# A nanobody against a putative pre-16S rRNA nuclease

An arginine projects from a helix of the target, a putative bacterial pre-16S rRNA nuclease, offering a binder both a charged tip and a long hydrocarbon stem. A glutamate lies one turn away, and neighbouring strands and loops mix nonpolar side chains with further charges.

Target sequence: MGRSLGIDLGSKRVGIALSDKSNIIASPFKTLSFKNHKDLLSQLGELINEFDVKTIVLGLPLNMNGIDSPQTKKIREFKSSLLKFNIPIIYEDERLSSVSAKKSMVIQNIKTGYNKPEIDMRAAAIILQQHLDKINN

Starting nanobody: EVQLVESGGGLVQPGRSLTLSCAASGFTVGFYVMGWYRQAPGKQRELVAAIVFDITNYADSVKGRFTISRDNAKNSIYLQMNSLRPEDTALYYCARGLFFDEEGAYTYWGQGTQVTVSS

Modelled complex:
Amino acid sequence: MGRSLGIDLGSKRVGIALSDKSNIIASPFKTLSFKNHKDLLSQLGELINEFDVKTIVLGLPLNMNGIDSPQTKKIREFKSSLLKFNIPIIYEDERLSSVSAKKSMVIQNIKTGYNKPEIDMRAAAIILQQHLDKINN
Amino acid sequence: EVQLVESGGGLVQPGRSLTLSCAASGFTVGFYVMGWYRQAPGKQRELVAAIVFDITNYADSVKGRFTISRDNAKNSIYLQMNSLRPEDTALYYCARGLFFDEEGAYTYWGQGTQVTVSS
């Protein structure tokens, strides 16, 4: 099986999580800062190669009616740019799981501690763990 | 500066219980992979338990007897050790790593606390 990479896409920062090689536990890994879209893809390519990533998991925050928002359209466009890596890309639907609630709890807890990069990494790990739980059940 | 300080080790009789503590500074424990390792004399260091967010994992030899936990307010992790056996005698280390099951991915280690189980 190989490692999975979880991504929490933001406007200026991207939260990254990585799984173990057996895809059991998602670990918060890093928050990437990037100058532009090309720079972000370059950094992701390096991570994919360094850790032999076999699957990418993206959170998809659909509204409650299942309709795209501006954020979900941005995420779908981002997926298109990832296709060049030739590895599976899986959406995790945040409406139908506890992902959204868990992310909100992380954000609320961290605002008292002021650890913004850790928020992004933790959000990515929550997204990835939801996927890992599905494939391992 | 990242620091991990273990405490709570000691000499105990077989069948008794002991709680190890690991106080962390320089980072927030709830956001990282944390583990307890142990090393008996003449043996390789082995993973005992790990915690990442609300997920835990245990070595088969300690399942049902040991419990790892985290207290975010105290920025600490714990290892509750019940039904102790002489085979649990070891130097116990708290560590922070990247992947729960890869010792080489743990880059920060405490000094260790000795647990000795004998009659």

All structures here are predicted, and each verdict on binding is computed from them rather than measured. Residues are numbered sequentially along each chain, not by an antibody scheme. Each trial alters the baseline, meaning the best design so far.

## The charged side chains of the site

Trial 1 makes G30Q and Y32R in the binder's first loop, CDR1. Gly30 grazes that target arginine, Arg122, and Tyr32 hydrogen-bonds to the glutamate, Glu118. The variant is expected to be a weaker binder, and it has no reliable pose. An arginine could in principle pair with Glu118, but opposite charge is apparently not enough in this combination.

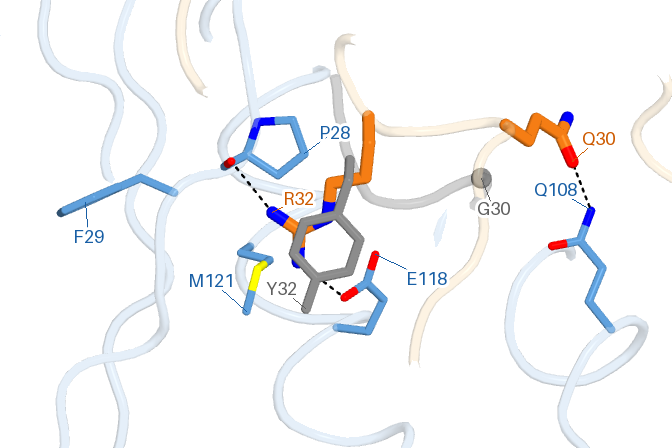
Y32R and G30Q near target Pro28, Glu118 and Met121, with old side chains gray, new ones orange and target residues blue. The close-ups each come from a single predicted structure, whose polar contacts are dashed; some don't hold up in repeat predictions, and the text doesn't count them.

Trial 2 pairs D54I in CDR2 with E102D in CDR3. Asp54 has no stable partner, while Glu102 forms a salt bridge with target Arg3. By the model, the result is far less likely to bind. Its placement is uncertain; the shorter aspartate may fail to reach Arg3, though D54I could also be responsible.

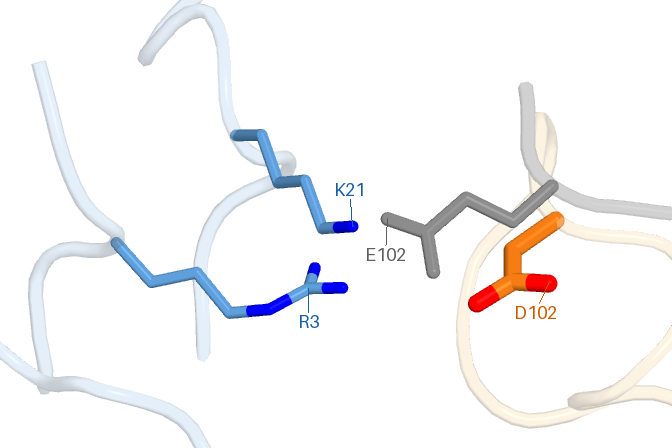
E102D beside target Arg3 and Lys21.

## The aromatic contacts on helix and strands

Trial 3 introduces F53Y and F99N. Phe53 rests against target Arg122 and Ile126, and Phe99 nestles among target Arg3, Leu18, Ser19 and Phe51. A much weaker binder is expected, with no dependable pose. A small polar amide probably fills the space of Phe99 poorly, although this trial cannot separate the substitutions.

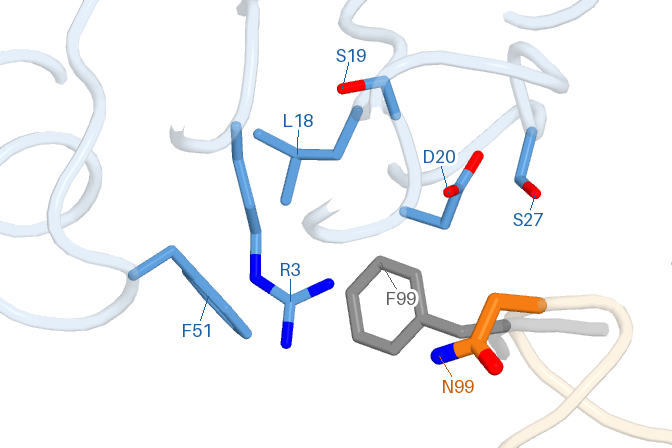
F99N, overlaid on the baseline pose, among target Arg3, Leu18, Ser19 and Phe51.

Trial 4 combines G30R, Y32K, F53M and D101G. Gly30 and Phe53 meet target Arg122, Tyr32 bonds to Glu118, and Asp101 sits near the like charge of target Asp20. The model makes this variant far less likely to bind and cannot place it firmly. Any relief of repulsion at Asp20 seems outweighed, perhaps by lost rings or by new positive charge near Arg122.

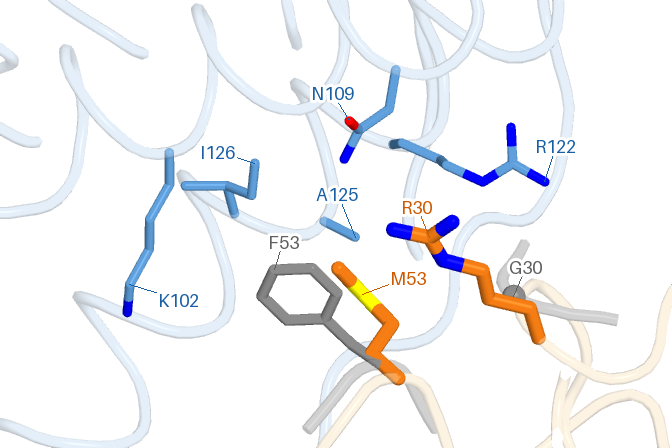
F53M and G30R with target Arg122, Ala125 and Ile126.

Trial 5 makes F53I, L98I, F99I and F100S. Phe53 lies on target Arg122, Leu98 on Phe29 with a backbone hydrogen bond to Ser27, Phe99 on the Leu18 patch, and Phe100 on Asp20, Ile24 and Ile25. This design is expected to be a far weaker binder. No clear pose emerges, plausibly because so much aromatic surface disappears at once.

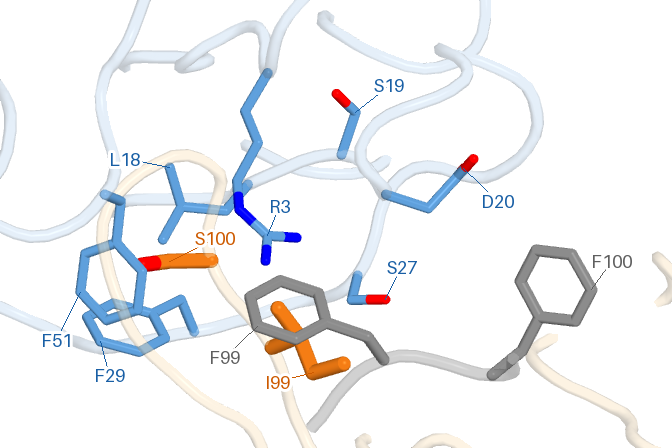
F99I and F100S, overlaid on the baseline pose, near target Leu18, Asp20 and Phe51.

Trial 6 applies Y32F, F53Y, I55R and D101F, still to the starting design. Tyr32 bonds to target Glu118, Phe53 touches Arg122 and Ile126, Ile55 touches Ile25 and Gln129, and Asp101 lies near Asp20. The variant is expected to be a stronger binder, and all four substitutions enter the baseline.

Phe32 now lies against target Pro28, Glu118 and Met121. Tyr53 keeps a ring on Arg122 while hydrogen-bonding to it and to the backbone of target Ala26. Arg55 retains the Ile25 contact, and Phe101 has no steady partner. Elsewhere in the binder, Thr28 gains hydrogen bonds to Glu118, Val52 leaves Ile25, and Phe100 leaves Asp20 and Ile24. The new bonds and the removal of a repulsive charge may both contribute.

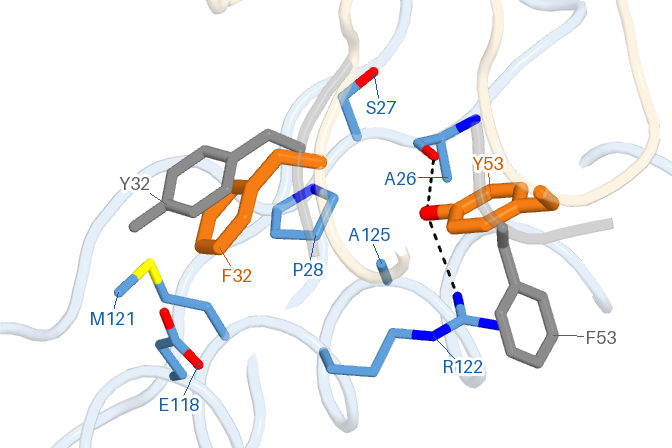
F53Y and Y32F with target Ala26, Pro28, Glu118, Met121 and Arg122.

## The helix bearing Glu118 and Arg122

Trial 7 makes F27Y, F32Y, R55L and L98Y. Binder Phe27 brushes target Glu118, Phe32 contacts Pro28, Glu118 and Met121, Arg55 meets Ile25, and Leu98 meets Phe29. Binding is far less likely, by the model, and the pose is unresolved. The added hydroxyls and bulk may suit these largely nonpolar contacts poorly.

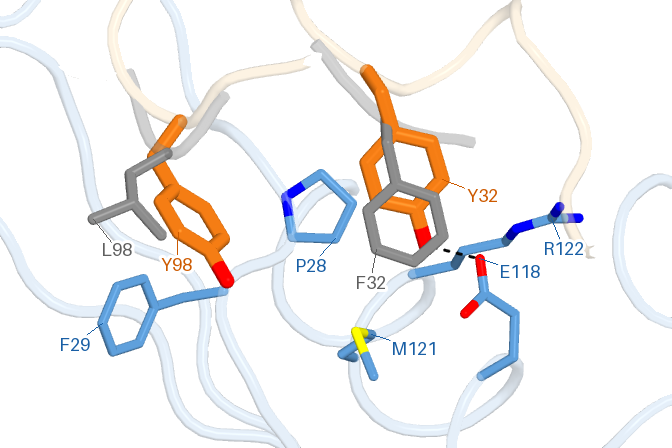
F32Y and L98Y near target Pro28, Phe29, Glu118 and Met121.

Trial 8 couples T28Y with Y53F. Binder Thr28 touches target Tyr114 and bonds to Glu118 through backbone and side chain, while Tyr53 bonds to Ala26 and Arg122. The pair is expected to give a much weaker binder. Tyr28 only skims Tyr114, Phe53 lies against target Pro28, Arg122 and Ala125 without hydrogen bonds, and Phe32 loses Pro28. Packing alone apparently cannot replace the polar contacts given up in both loops.

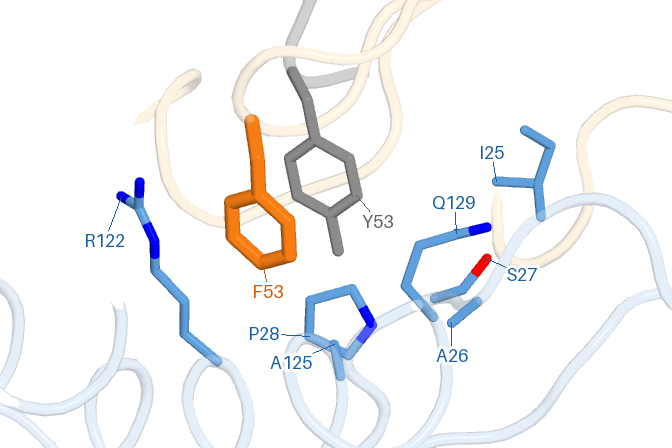
Y53F among target Ala26, Pro28, Arg122 and Ala125.

Trial 9 tests F32Y with A105G. Phe32 sits against target Pro28, Glu118 and Met121, whereas binder Ala105 has no lasting contact. By the model, this variant is less likely to bind. Tyr32 recovers its hydrogen bond to Glu118 but gives up the packing, and Tyr53 loses its bond to Arg122. Nonpolar contact thus seems worth more than a hydrogen bond at position 32, although glycine could also loosen CDR3.

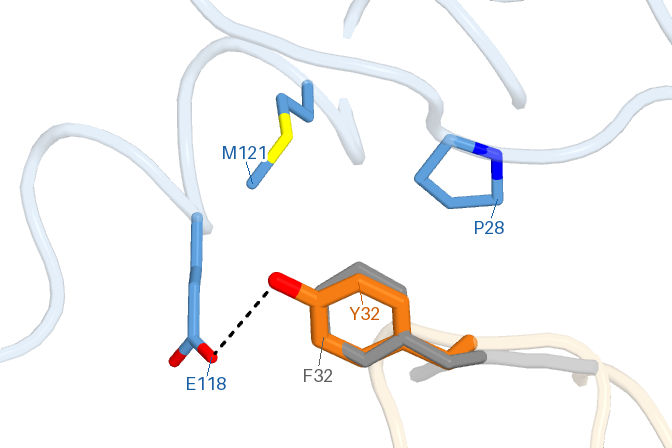
F32Y beside target Pro28, Glu118 and Met121.

Trial 10 brings in F31H and F100I. Phe31 lies against target Tyr114, Glu118 and Arg122, and Phe100 against Ile25. The expected result is a far weaker binder, with no trustworthy pose. The smaller, more polar histidine may cover the helix less well, but its effect is not isolated.

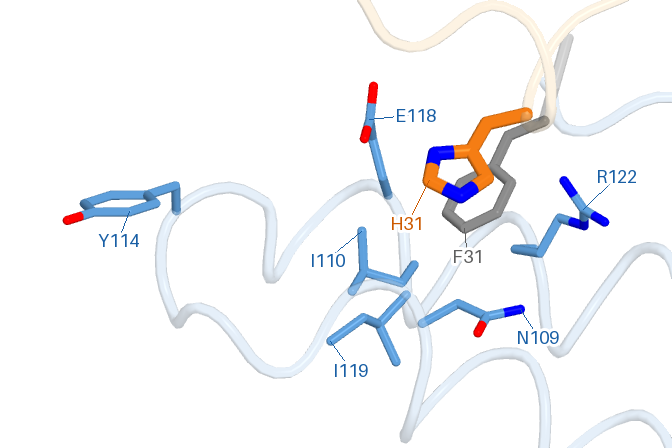
F31H near target Ile110, Tyr114, Glu118 and Arg122.

## The surface between Ala26 and Arg122

Trial 11 makes V33I and Y53R. Val33 lightly touches target Ser27, and Tyr53 links Ala26 with Arg122. The model rates binding far less likely and settles on no arrangement. Arginine at position 53 would remove the ring and bring like charge toward Arg122, a plausible cause alongside the extra bulk at position 33.

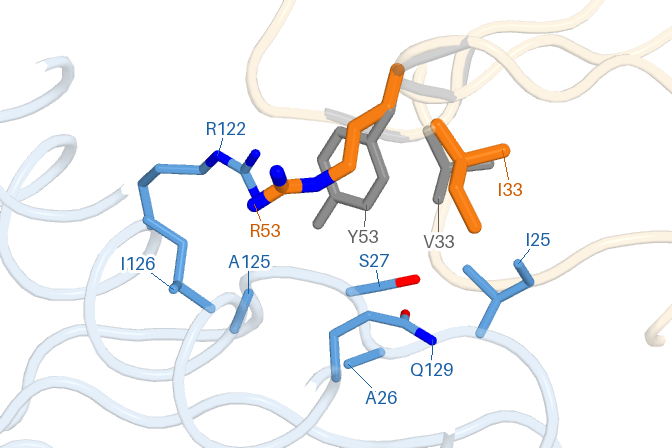
Y53R and V33I, overlaid on the baseline pose, with target Ala26, Ser27 and Arg122.

Trial 12 combines F32Q, Y53W, R55G and L98I. Phe32 covers target Pro28 and Met121, Tyr53 bonds to Ala26 and Arg122, Arg55 leans on Ile25, and Leu98 on Phe29. This variant is expected to be a much weaker binder. Its contacts cannot be read reliably, but tryptophan lacks the tyrosine hydroxyl, and glutamine and glycine probably sacrifice nonpolar contact.

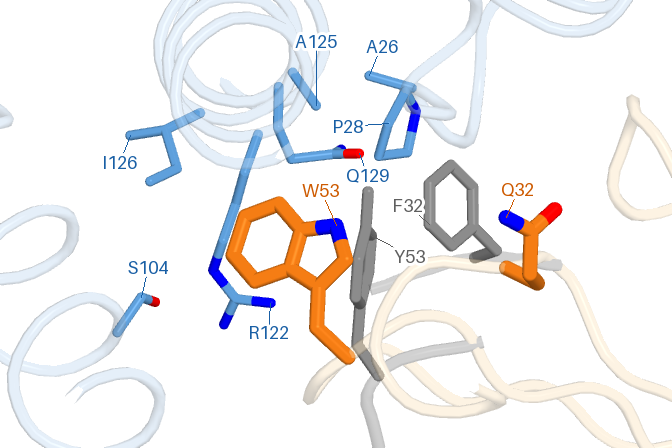
Y53W and F32Q near target Ala26, Pro28, Arg122 and Ala125.

Trial 13 restores three starting residues through F32Y, Y53F and R55I, and adds F100I. Phe32 and Tyr53 engage the target helix, while Arg55 and Phe100 both touch target Ile25. By the model, the design is far less likely to bind, and its pose is undetermined. The reversions at 32 and 53 may cost the contacts they lose in trials 8 and 9.

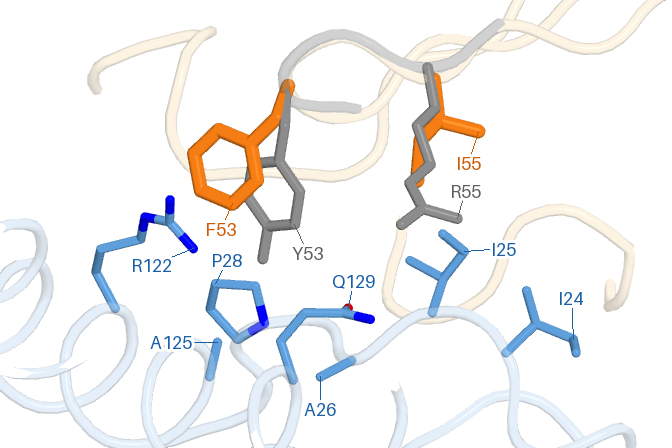
Y53F and R55I, overlaid on the baseline pose, with target Ile25, Ala26, Arg122 and Gln129.

Trial 14 joins Y53V to F100L, replacing the tyrosine bonded to target Ala26 and Arg122 and the ring resting on Ile25. A weaker binder is expected. Val53 contacts target Pro28 and Arg122, and Leu100 only grazes Ile25 and Ser27. Binder Gly30 gains a backbone bond to Arg122, but binder Arg70 now sits near that same positive charge, Thr28 loses its backbone bond to Glu118, and Phe32 leaves Pro28. The nanobody seems to shift into a less favorable position.

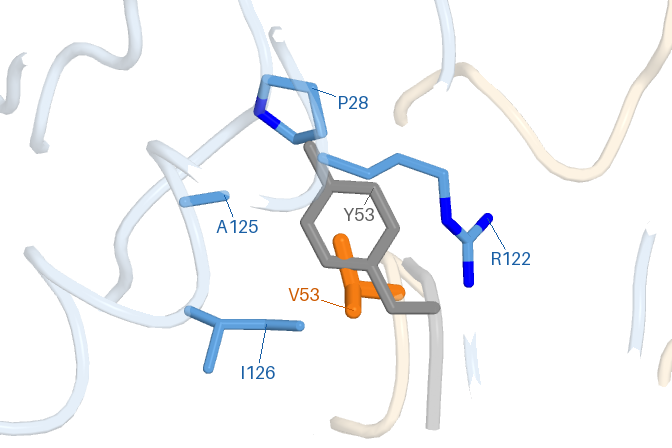
Y53V, with the baseline overlaid on the new pose, near target Pro28, Arg122 and Ala125.

## The flanks of CDR1 and CDR3

Trial 15 makes F27Q and V33T. Binder Phe27 and Val33 have only glancing contact with target Glu118 and Ser27, respectively. The variant is far less likely to bind, by the model. Thr33 gains a hydrogen bond to Ser27, but Gln27 has no steady partner, Phe32 loses Pro28, and Tyr53 loses its bond to Arg122. The replaced residues may support the loop shape that presents other side chains.

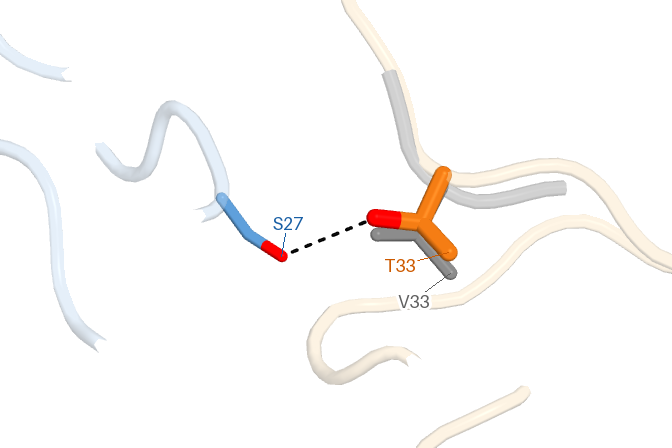
V33T beside target Ser27.

Trial 16 introduces F27S, T28S, V33I and R55G. Phe27 brushes target Glu118, Thr28 bonds to it, Val33 skims Ser27, and Arg55 lies on Ile25. The design is expected to be a far weaker binder and lacks a convincing pose. Serine at 28 keeps a hydroxyl, so lost loop support or lost contact with Ile25 may matter more.

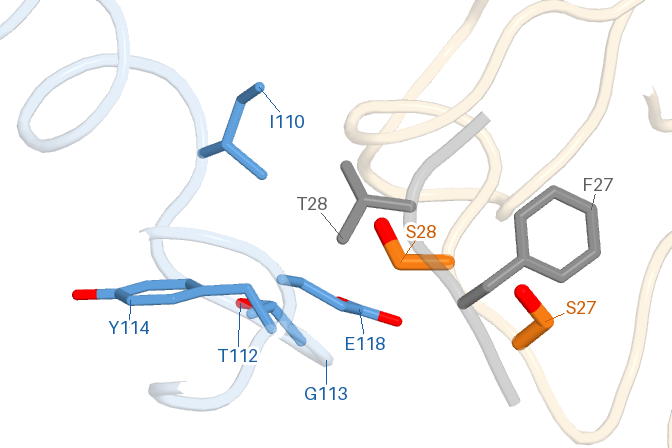
T28S and F27S near target Ile110, Tyr114 and Glu118.

Trial 17 pairs G97K with F100L. Gly97 makes no stable target contact, and Phe100 rests on target Ile25. The variant is expected to be a stronger binder, and both substitutions are kept. Lys97 finds no steady partner, Leu100 scarcely reaches Ile25, and binder Phe99 gains contact with target Asp20. These contacts do not clearly explain the gain, which may reflect a change in the shape of CDR3.

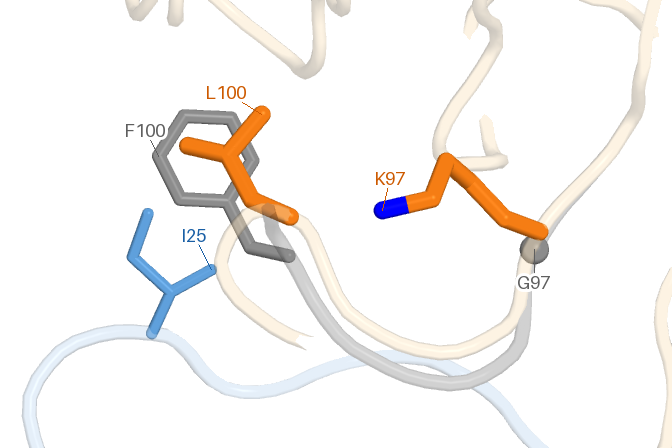
F100L and G97K with target Ile25.

## The interface as a whole

The best design comes from trial 17 and carries Y32F, F53Y, I55R, G97K, F100L and D101F. It is expected to be a far stronger binder than the starting nanobody, and its interface is predicted with confidence.

Final sequence: EVQLVESGGGLVQPGRSLTLSCAASGFTVGFFVMGWYRQAPGKQRELVAAIVYDRTNYADSVKGRFTISRDNAKNSIYLQMNSLRPEDTALYYCARKLFLFEEGAYTYWGQGTQVTVSS

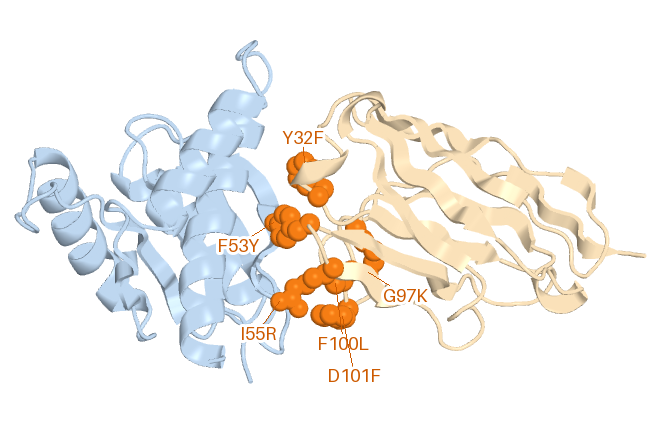
The final complex, with the target pale blue, the binder pale orange and side chains that differ from the start as orange spheres.

On the helical side, the predictions favor aromatic rings with selectively placed hydroxyls. Binder position 53 suits tyrosine, which lies on target Arg122 and bonds to it and to the Ala26 backbone. Position 32 suits phenylalanine, against Glu118 and Met121, leaving the small, polar Thr28 to hydrogen-bond to Glu118. Binder Phe31 covers target Val106, Ile110, Glu118 and Arg122.

On the strands, the favored design keeps large hydrophobic side chains: binder Leu98 and Tyr106 on target Phe29 and Phe51, and Phe99 on the patch around Leu18. Tyr106 also bonds to target Glu50, and the long, acidic Glu102 pairs with target Arg3. Position 100 need not be aromatic, at least alongside Lys97.

The predictions disfavor variants that replace Tyr53, shrink Phe31, Phe99 or Glu102, make position 32 polar, or disturb binder Phe27 and Val33. Because every trial changes several residues, these preferences remain inferences. Together they favor adding hydrogen bonds only where the surrounding packing survives.